User: An arginine sits in a loop at one side of this site on the target, an archaeal arsenate reductase (glutaredoxin). An antibody Fv is modelled against it, with each chain numbered sequentially.

Target: MKYYHNPRCSKSRQGLEFIPSNCKIILYLKEDVSADDYASILQRYDGNVLDLLRNQELPAKGVNFNSYRIDELAEFLTQNPIVLQRPILDDGESIIIGRPVENISTHLNI

Starting antibody: VH: QVQLKQSGPGLVQPSQSLSITCTVSGFSLTDYNVHWVRQSPGKGLEWLGVIFVDGTTYYNTPFTSRLSINKDNSKSQVFFKMNSLQSNDTAIYYCARDNILQYGLFQYWGQGTLVTVSA VL: DILLTQSPVILSVSPGERVSFSCRASQSISKYLHWYQQRTNGSPRLLIKYAKYRSSGIPSRFSGSGSGTDFTLSINSVESEDIADYYCQQSHTKTATFGAGTKLELK

Here is the predicted structure of the unmutated complex.
């Protein structure tokens, strides 16, 4: 189980309160998240993949993400990790975006 | 709920045009691409083309001269038109939604439209 | 165009048995291989995406494996509702292609 966390984000801090102690906390803005790890998130997410992106961030402005393949978007995220939506819970199968943060507590059955 | 509902004719005369409307609900055509696939006993499942969220299109090579896909985002409708039908165009025609950025992953399908081209 | 070859053409099994479906690509398609179920008079239903990931709502008895050119769909304990045709499809190229299908039937 992994939790993609930004300590400067209030939703990310709120969602952290639901996370069990054995969950690995990934500080994705400080740690190198591999292109393969990003690609796995993008492939497993069952909703609109654009929900995983923060389109308001400067690196995302003017980009036509609809023309990207998964590998291209994964590489883009390695170069521009601020564009990743947070928080993200990865329980090994499902990818949960904590927006609203209750998506996390509902998934964990709390 | 995500739904794709198809219309269109059942019986078509040779050399006539086929028109099918795919009306979508539960998602916006500004967020997802719509593809067209047909299924026939002779050729099985055959991909025909796509209309992207920005309204641009890409067609399978054999169909580029006679296929036209358009949409109206405000009406949630995708329009499929194919000209110069022949008997080997008899098939079930489907519209299908991919998952955005997961190009060519057909998450949801319409119910299909059986098109029979008479001899 | 990328050719997908599915085998066998027909699988006949008893309820509770394990079954495997084969799909082979004419060239490497990396992990861009998806599996669909089609019941009689139904539309295709996405089962497995990117060779190994179950789509939402797909029972855990379905699994997928492979990469490159050789791919496998498995059902670890067949149920009567699994009677259908099964297709592989590649999205490695902009023009999608499908295999000819494998029919699953009960003995």
């Amino acid at each position: 189980m992994k939790y993609y966390h930004n300590p400067r984000c209030s939703k990310s801090r709120q969602g952290l309160e639901f996370i069990p102690s054995n969950c690995k906390i990934i500080l994705y803005l400080k740690e190198d998240v591999s292109a393969d790890d990003y690609a796995s998130i993008l492939q497993r997410y069952d909703g609109n993949v654009l929900d995983l992106l923060r389109n308001q961030e400067l690196p995302a402005k003017g980009v036509n993400f609809n023309s990207y393949r998964i590998d291209e978007l994964a590489e883009f995220l390695t170069q521009n990790p601020i564009v990743l939506q947070r928080p993200i819970l990865d329980d090994g199968e499902s990818i949960i975006i904590g927006r609203p943060v209750e998506n996390i507590s509902t998934h964990l059955n709390i | 709920q995500v739904q794709l509902k198809q219309s269109g004719p059942g019986l078509v005369q040779p050399s006539q045009s086929l028109s099918i409307t795919c009306t979508v609900s539960g998602f916006s055509l500004t967020d997802y691409n719509v593809h067209w696939v047909r299924q026939s006993p002779g050729k099985g499942l055959e991909w025909l083309g796509v209309i992207f969220v920005d309204g641009t299109t890409y067609y399978n090579t054999p169909f580029t001269s006679r296929l036209s896909i358009n949409k109206d985002n405000s009406k949630s409708q995708v329009f499929f038109k194919m000209n110069s039908l022949q008997s080997n165009d008899t098939a079930i025609y489907y519209c299908a939604r991919d998952n955005i950025l997961q190009y060519g992953l057909f998450q949801y399908w319409g119910q299909g439209t059986l098109v029979t081209v008479s001899a | 165009d990328i050719l997908l070859t599915q085998s066998p053409v027909i699988l006949s099994v008893s309820p509770g048995e394990r079954v495997s479906f084969s799909c082979r690509a004419s060239q490497s398609i990396s992990k861009y291989l998806h599996w669909y179920q089609q019941r009689t008079n139904g539309s295709p239903r996405l089962l497995i995406k990117y060779a190994k990931y179950r789509s939402s709502g797909i029972p855990s008895r379905f699994s997928g494996s492979g990469s490159g050119t050789d791919f496998t769909l498995s059902i670890n304990s067949v149920e009567s509702e699994d009677i259908a045709d099964y297709y592989c499809q590649q999205s490695h190229t902009k023009t999608a292609t499908f295999g000819a299908g494998t029919k699953l039937e009960l003995k």

How does the antibody sit?

Model: Every structure and binding outcome here is a computed prediction, with nothing measured. The light chain meets that arginine, target Arg69, along with target Asp71, Asp46, Glu93 and helical Gln43 and Arg44. Heavy CDR-H3 lies against target Val49, Leu50 and Phe65. Each variant is built on and compared with the incumbent, the best design so far.

User: What does light Tyr50Leu, in CDR-L2, do?

Model: It ranks far worse. The tyrosine rests against target Gln43, and leucine may be a poor substitute for its broad, flat ring. The variant has no reliable pose, so its contacts cannot confirm that.

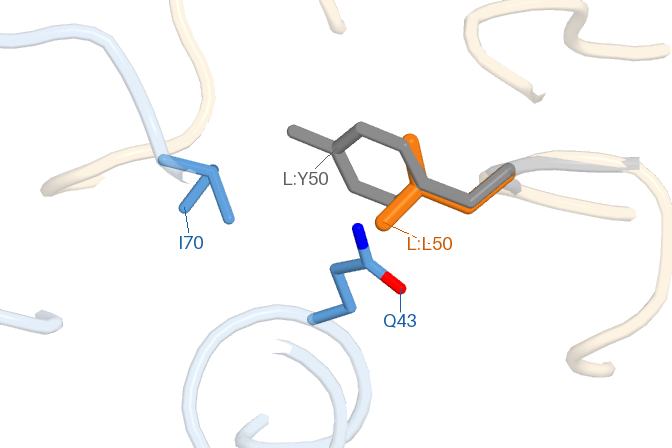
Light Tyr50Leu overlaid on the earlier pose near target Gln43 and Ile70, with the old side chain gray, the new one orange and target residues blue. Throughout, dashed lines are the polar contacts of just the one model drawn; a bond that most other predictions lack is treated as absent in the text.

User: And light His92Asp, in CDR-L3?

Model: The calculation favors it, and it becomes the incumbent. Histidine only grazes target Arg69, whereas aspartate forms a salt bridge with it and adds a hydrogen bond from its own backbone. Pairing opposite charges plausibly explains the gain. Heavy Gln107 also picks up a hydrogen bond to target Asp46.

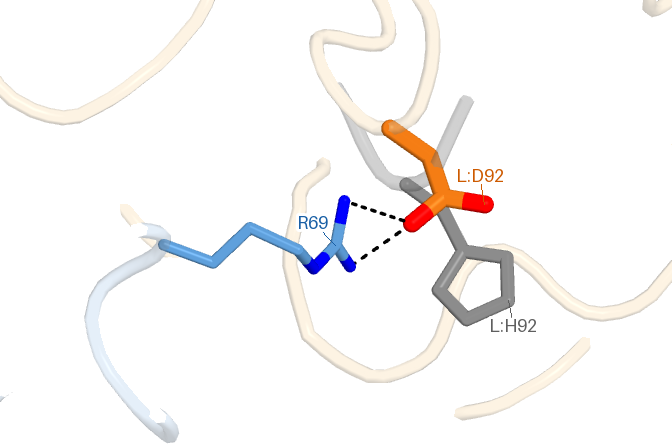
Light His92Asp beside target Arg69.

User: What about light Tyr50Val?

Model: It is predicted to bind far worse. In the incumbent, the ring lies against target Gln43 and Ile70; valine hardly reaches Gln43, and the pose shifts. Heavy Tyr32 loses target Asn48 and heavy Gln107 loses target Asp46. New CDR-H3 contacts apparently cannot compensate for so short a side chain.

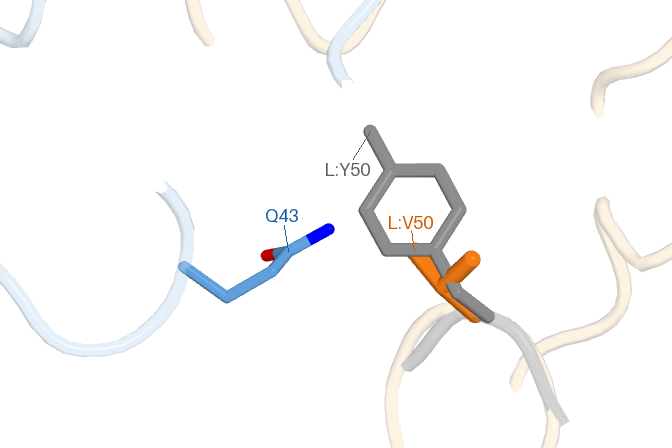
Light Tyr50Val near target Gln43, with the old binder overlaid on the new pose.

User: How do heavy Asp31Ser and Leu101Val fare together?

Model: The pair ranks better and is carried forward. In CDR-H1, serine skims target Asn48 just as aspartate does. In CDR-H3, valine keeps target Val49 and Leu73 while trading Tyr68 for Ile70. Neighboring heavy Gln102 gains hydrogen bonds to the backbone of target Tyr68 and Ile70, though light Tyr32 eases off Arg69. The smaller hydrophobe may let the loop settle, but neither mutation is tested alone.

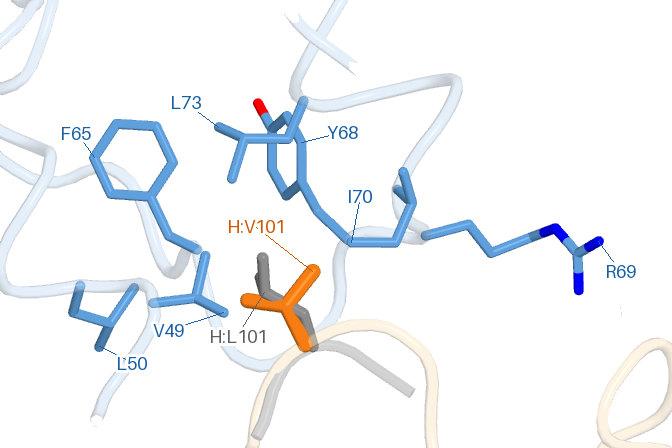
Heavy Leu101Val among target Val49, Tyr68, Ile70 and Leu73.

User: What happens with heavy Asn99Gln, in CDR-H3?

Model: The ranking is essentially unchanged, so the incumbent stays. Both amides only brush the target stretch from Tyr45 to Val49. Heavy Ser31 gains a backbone hydrogen bond to target Asn48, without evident benefit.

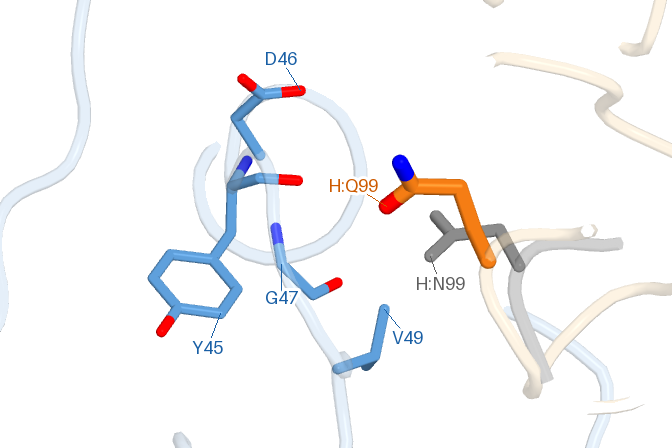
Heavy Asn99Gln near target Tyr45, Asp46, Gly47 and Val49.

User: And heavy Asn99Asp with light Lys49Tyr?

Model: The calculation strongly disfavors them. Light Lys49, a framework residue, hydrogen-bonds to the backbone of target Gln43 in the incumbent. Tyrosine would remove a positive charge near target Asp46, while aspartate would add a negative one near the same loop. Either could hurt, and no dependable pose emerges to show which.

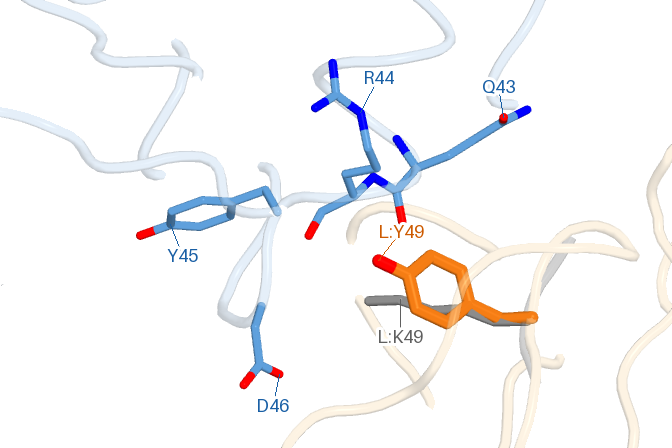
Light Lys49Tyr overlaid on the earlier pose near target Gln43, Arg44, Tyr45 and Asp46.

User: How does light Tyr50His compare?

Model: It ranks worse. Histidine still lies against target Gln43 but gives up Ile70. Heavy Val101 also loses Ile70, and heavy Gln102 loses its backbone bond with target Tyr68. The drop is milder than with leucine or valine, suggesting that a flat ring helps and tyrosine's larger one fits best.

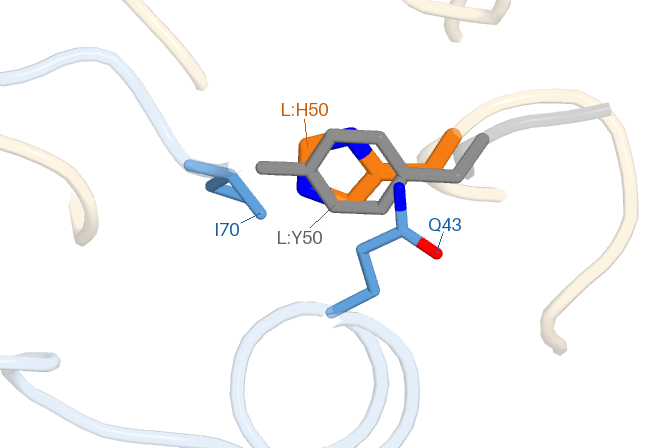
Light Tyr50His beside target Gln43 and Ile70.

User: What about heavy Ile100Asn and Gln102Glu, both in CDR-H3?

Model: They are predicted to destabilize the complex greatly. Asparagine replaces isoleucine's packing on target Asn66 with a hydrogen bond. Glutamate keeps only faint contact with target Tyr68, Arg69 and Ile70, losing glutamine's hydrogen bonds, and heavy Val101 comes off target Ile70 and Leu73. A carboxylate cannot donate to a backbone carbonyl as an amide can, which may contribute, but the mutations are not separated.

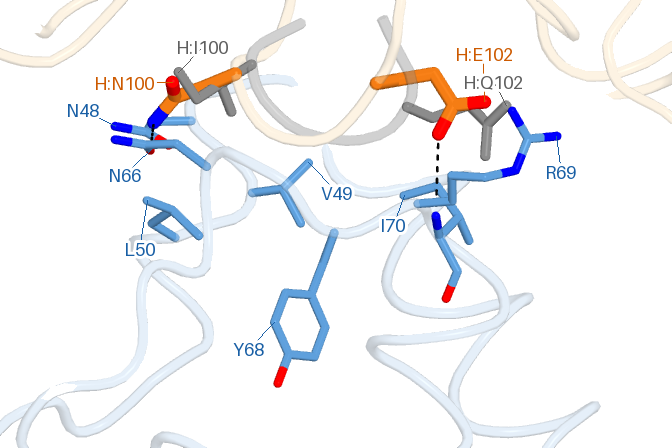
Heavy Gln102Glu and Ile100Asn near target Asn66, Tyr68, Arg69 and Ile70.

User: And heavy Gln102Lys alone?

Model: This variant is predicted to bind worse. Lysine keeps the backbone pairing with target Tyr68, adds one with Asn66, and lies along Ser67 and Arg69, but leaves Ile70. Heavy Val101 loses target Leu73, and light Tyr53 loses its hydrogen bond to target Ser40. In this version of the loop, the losses seem to outweigh the gains.

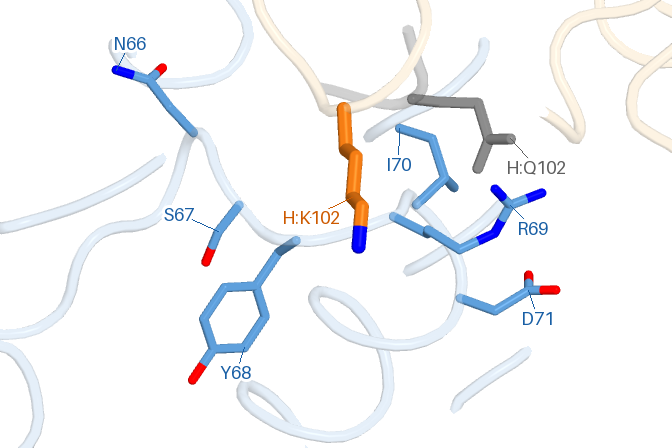
Heavy Gln102Lys beside target Asn66, Ser67, Tyr68, Arg69 and Ile70.

User: What comes of heavy Val53Ala with light Tyr32Arg and Ser91Thr?

Model: The combination ranks far worse. In CDR-L1, arginine replaces a lightly contacting tyrosine and puts positive charge close to target Arg69. Threonine loses serine's faint touch on Arg69, while alanine in CDR-H2 grazes target Asn66 much as valine does. Heavy Gln102 abandons target Tyr68 through Ile70 for the backbone of Leu42 and Tyr45. Repulsion is a plausible cause, though not isolated.

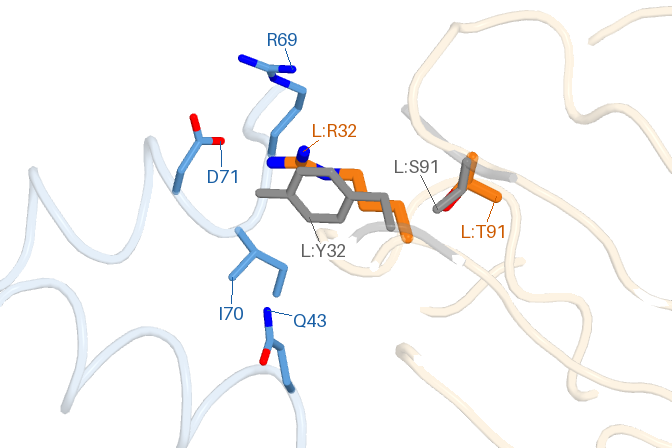
Light Tyr32Arg and Ser91Thr near target Gln43, Arg69, Ile70 and Asp71.

User: And heavy Tyr103Leu with light Tyr50Gln and Tyr53Glu?

Model: They are predicted to impair binding severely. In the incumbent, heavy Tyr103 skims target Asn66 and Ser67, light Tyr50 covers Gln43 and Ile70, and light Tyr53 lies on Gln43 and Arg44 while bonding to Ser40. No trustworthy pose remains. Losing light Tyr50 fits the earlier results there, but the other mutations may matter too.

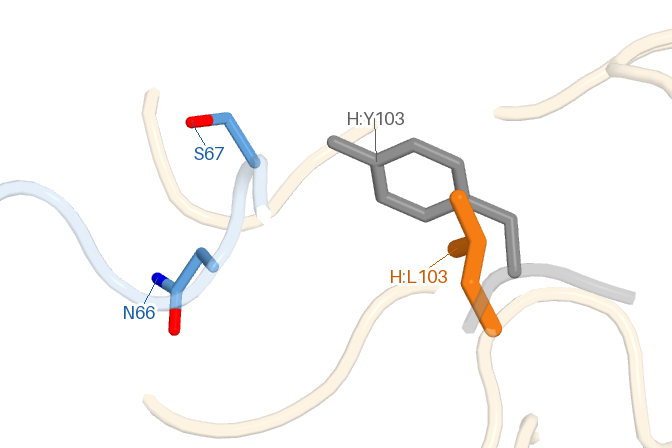
Heavy Tyr103Leu overlaid on the earlier pose near target Asn66 and Ser67.

User: What does light Arg54Glu, in CDR-L2, do?

Model: The calculation disfavors it. Arginine forms a salt bridge with target Glu93, whereas glutamate finds no steady partner. Losing that attraction is the likely cost, even though light Tyr32 regains its packing on target Arg69.

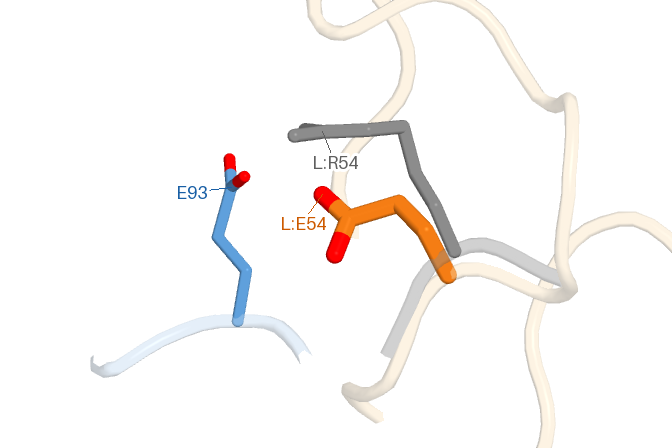
Light Arg54Glu near target Glu93.

User: How about heavy Ile100Gly and Gln102Lys with light Ser56Ala?

Model: This variant is predicted to stabilize the complex and becomes the incumbent. Glycine exchanges side-chain packing for a backbone hydrogen bond to target Asn66. Lysine leaves target Ile70, pairs its backbone with Asn66 and Tyr68, and lies along Ser67 through Arg69. In CDR-L2, alanine replaces serine's hydrogen bond to target Asp46 with packing and a bond from its own backbone. Heavy Asn99 now pairs backbones with target Val49, although heavy Val101 loses Leu73.

Since the lysine ranks worse alone, context matters. Glycine may let CDR-H3 lie closer, but the alanine could also contribute.

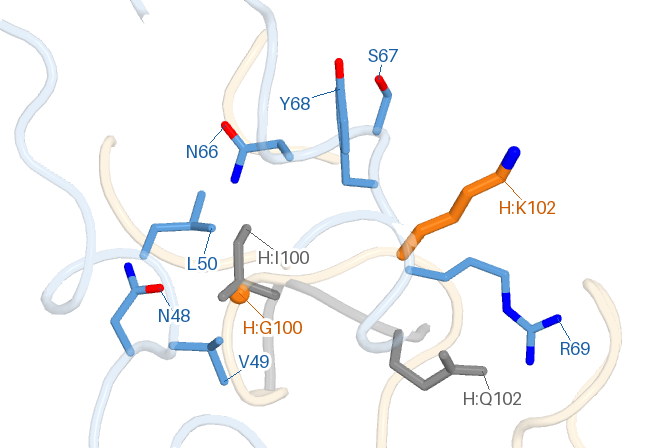
Heavy Gln102Lys and Ile100Gly near target Val49, Asn66, Ser67, Tyr68 and Arg69.

User: And heavy Tyr103Thr with light Tyr53His and Arg54Ser?

Model: They rank worse. Threonine drops the ring's packing on target Arg69, and heavy Lys102 also stops resting on Tyr68 and Arg69. Histidine stays against target Arg44 and hydrogen-bonds to Gln43. Serine loses the salt bridge to target Glu93, echoing the earlier mutation there, although the blame cannot be apportioned.

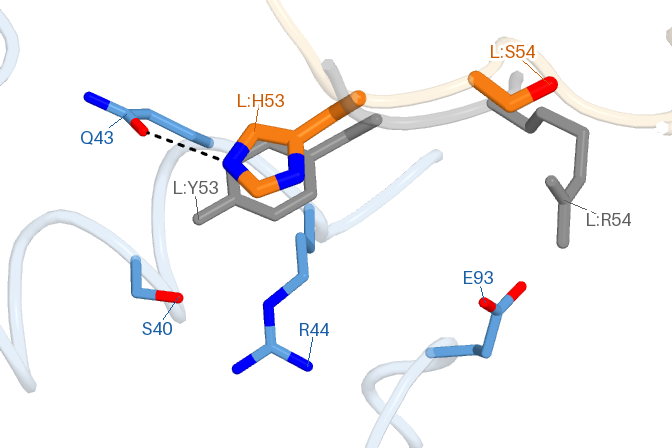
Light Tyr53His and Arg54Ser near target Ser40, Gln43, Arg44 and Glu93.

User: What about heavy Asn99Gln with light Ala56Ser and Thr93Ser?

Model: Binding is predicted to be worse. Glutamine keeps the backbone pairing with target Val49, trading its packing there for hydrogen bonds to the backbone of Tyr45, Asp46 and Gly47. Light Ser56 scarcely meets target Asp46, and neither residue at light position 93 has a steady contact. Light Lys49 loses its bond to the backbone of target Arg44, and light Ser91 its bond to Arg69. Added hydrogen bonds in one place can evidently come with losses elsewhere.

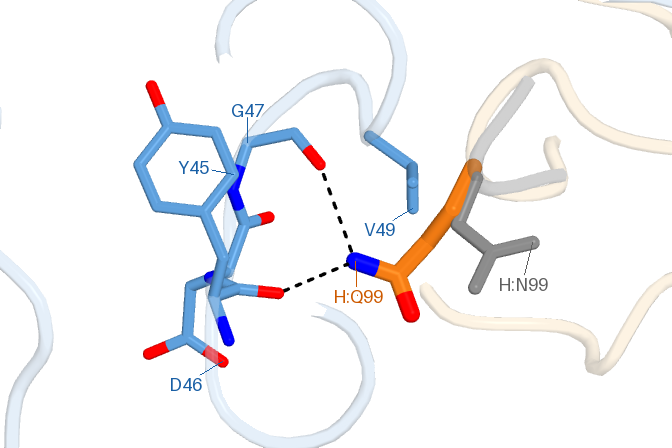
Heavy Asn99Gln beside target Tyr45, Asp46, Gly47 and Val49.

User: And just heavy Asn99Gln with light Ala56Ser?

Model: That pair is also disfavored by the calculation, so the drop does not require the mutation at light position 93. Glutamine retains asparagine's contacts with target Val49 and bonds to the Tyr45 backbone, while serine matches alanine's contacts with target Asp46. These local contacts do not explain the result, though light Ser91 again loses its bond to target Arg69.

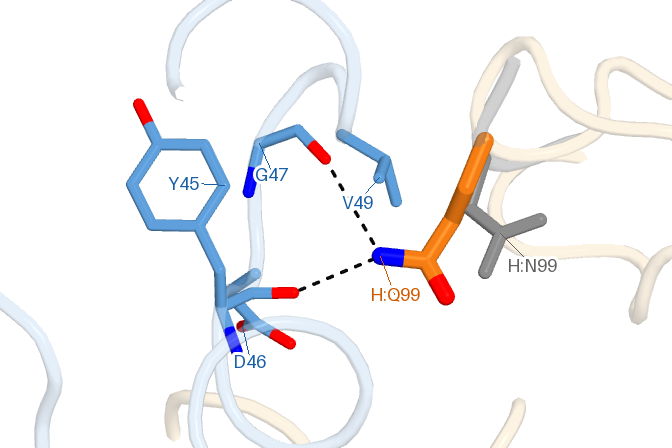
Heavy Asn99Gln near the target stretch of Tyr45, Asp46, Gly47 and Val49.

User: How does heavy Asn99Thr fare?

Model: It ranks worse. Threonine preserves the backbone pairing with target Val49 but not the packing. Light Tyr32 and Ser91 also lose their packing and hydrogen bond, respectively, with target Arg69. Asparagine may suit this more closely seated loop better.

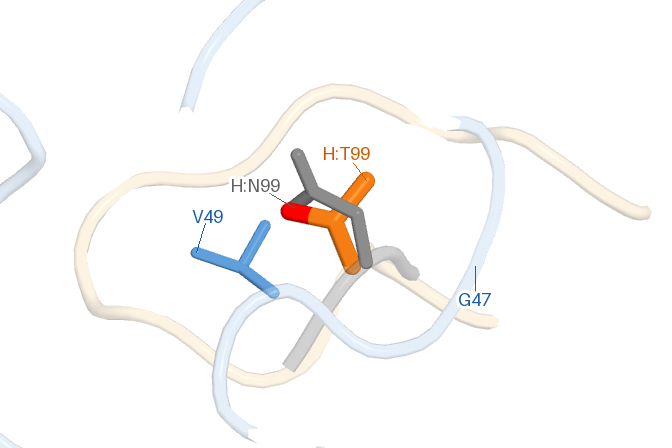
Heavy Asn99Thr near target Gly47 and Val49.

User: Which design is best overall?

Model: It is the incumbent carrying heavy Asp31Ser, Ile100Gly, Leu101Val and Gln102Lys with light Ser56Ala and His92Asp. It is predicted to bind far better than the start, with moderate confidence in the modelled interface.

Final sequence: VH: QVQLKQSGPGLVQPSQSLSITCTVSGFSLTSYNVHWVRQSPGKGLEWLGVIFVDGTTYYNTPFTSRLSINKDNSKSQVFFKMNSLQSNDTAIYYCARDNGVKYGLFQYWGQGTLVTVSA VL: DILLTQSPVILSVSPGERVSFSCRASQSISKYLHWYQQRTNGSPRLLIKYAKYRSAGIPSRFSGSGSGTDFTLSINSVESEDIADYYCQQSDTKTATFGAGTKLELK

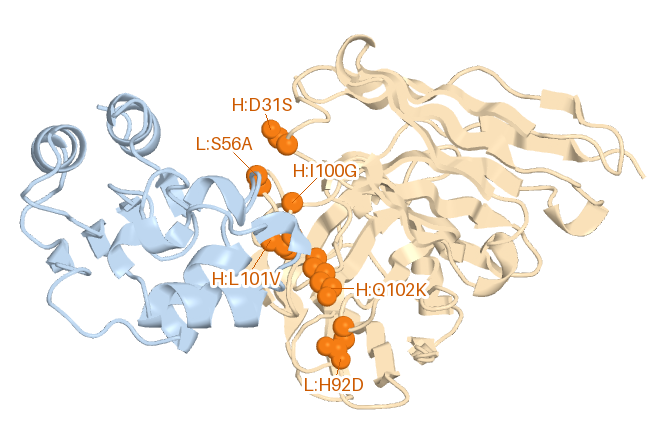
The whole final complex, with the target pale blue, the binder pale orange and side chains that differ from the start as orange spheres.

User: So what does this target want from a binder?

Model: The predictions favor complementary charges: aspartate at light 92 for target Arg69, arginine at light 54 for target Glu93 and, less directly shown, lysine at light 49 for target Asp46. They favor tyrosine at light 50 over target Gln43 and Ile70. The best design also keeps tyrosines at light 53 against target Gln43 and Arg44, at heavy 32 against Asn48, and at light 32 and heavy 103 against Arg69.

In CDR-H3, they favor backbone hydrogen bonds to target Val49, Asn66 and Tyr68, made by heavy Asn99, Gly100 and Lys102, with compact, hydrophobic Val101 against target Val49 and Ile70. The lysine is favored only alongside that glycine and light Ala56.

They argue against smaller or nonaromatic residues at light 50, losing the positive charge at light 54, and threonine at heavy 99. More tentatively, because these come only in combinations, they disfavor arginine at light 32, facing target Arg69, and acidic residues at heavy 99 or 102.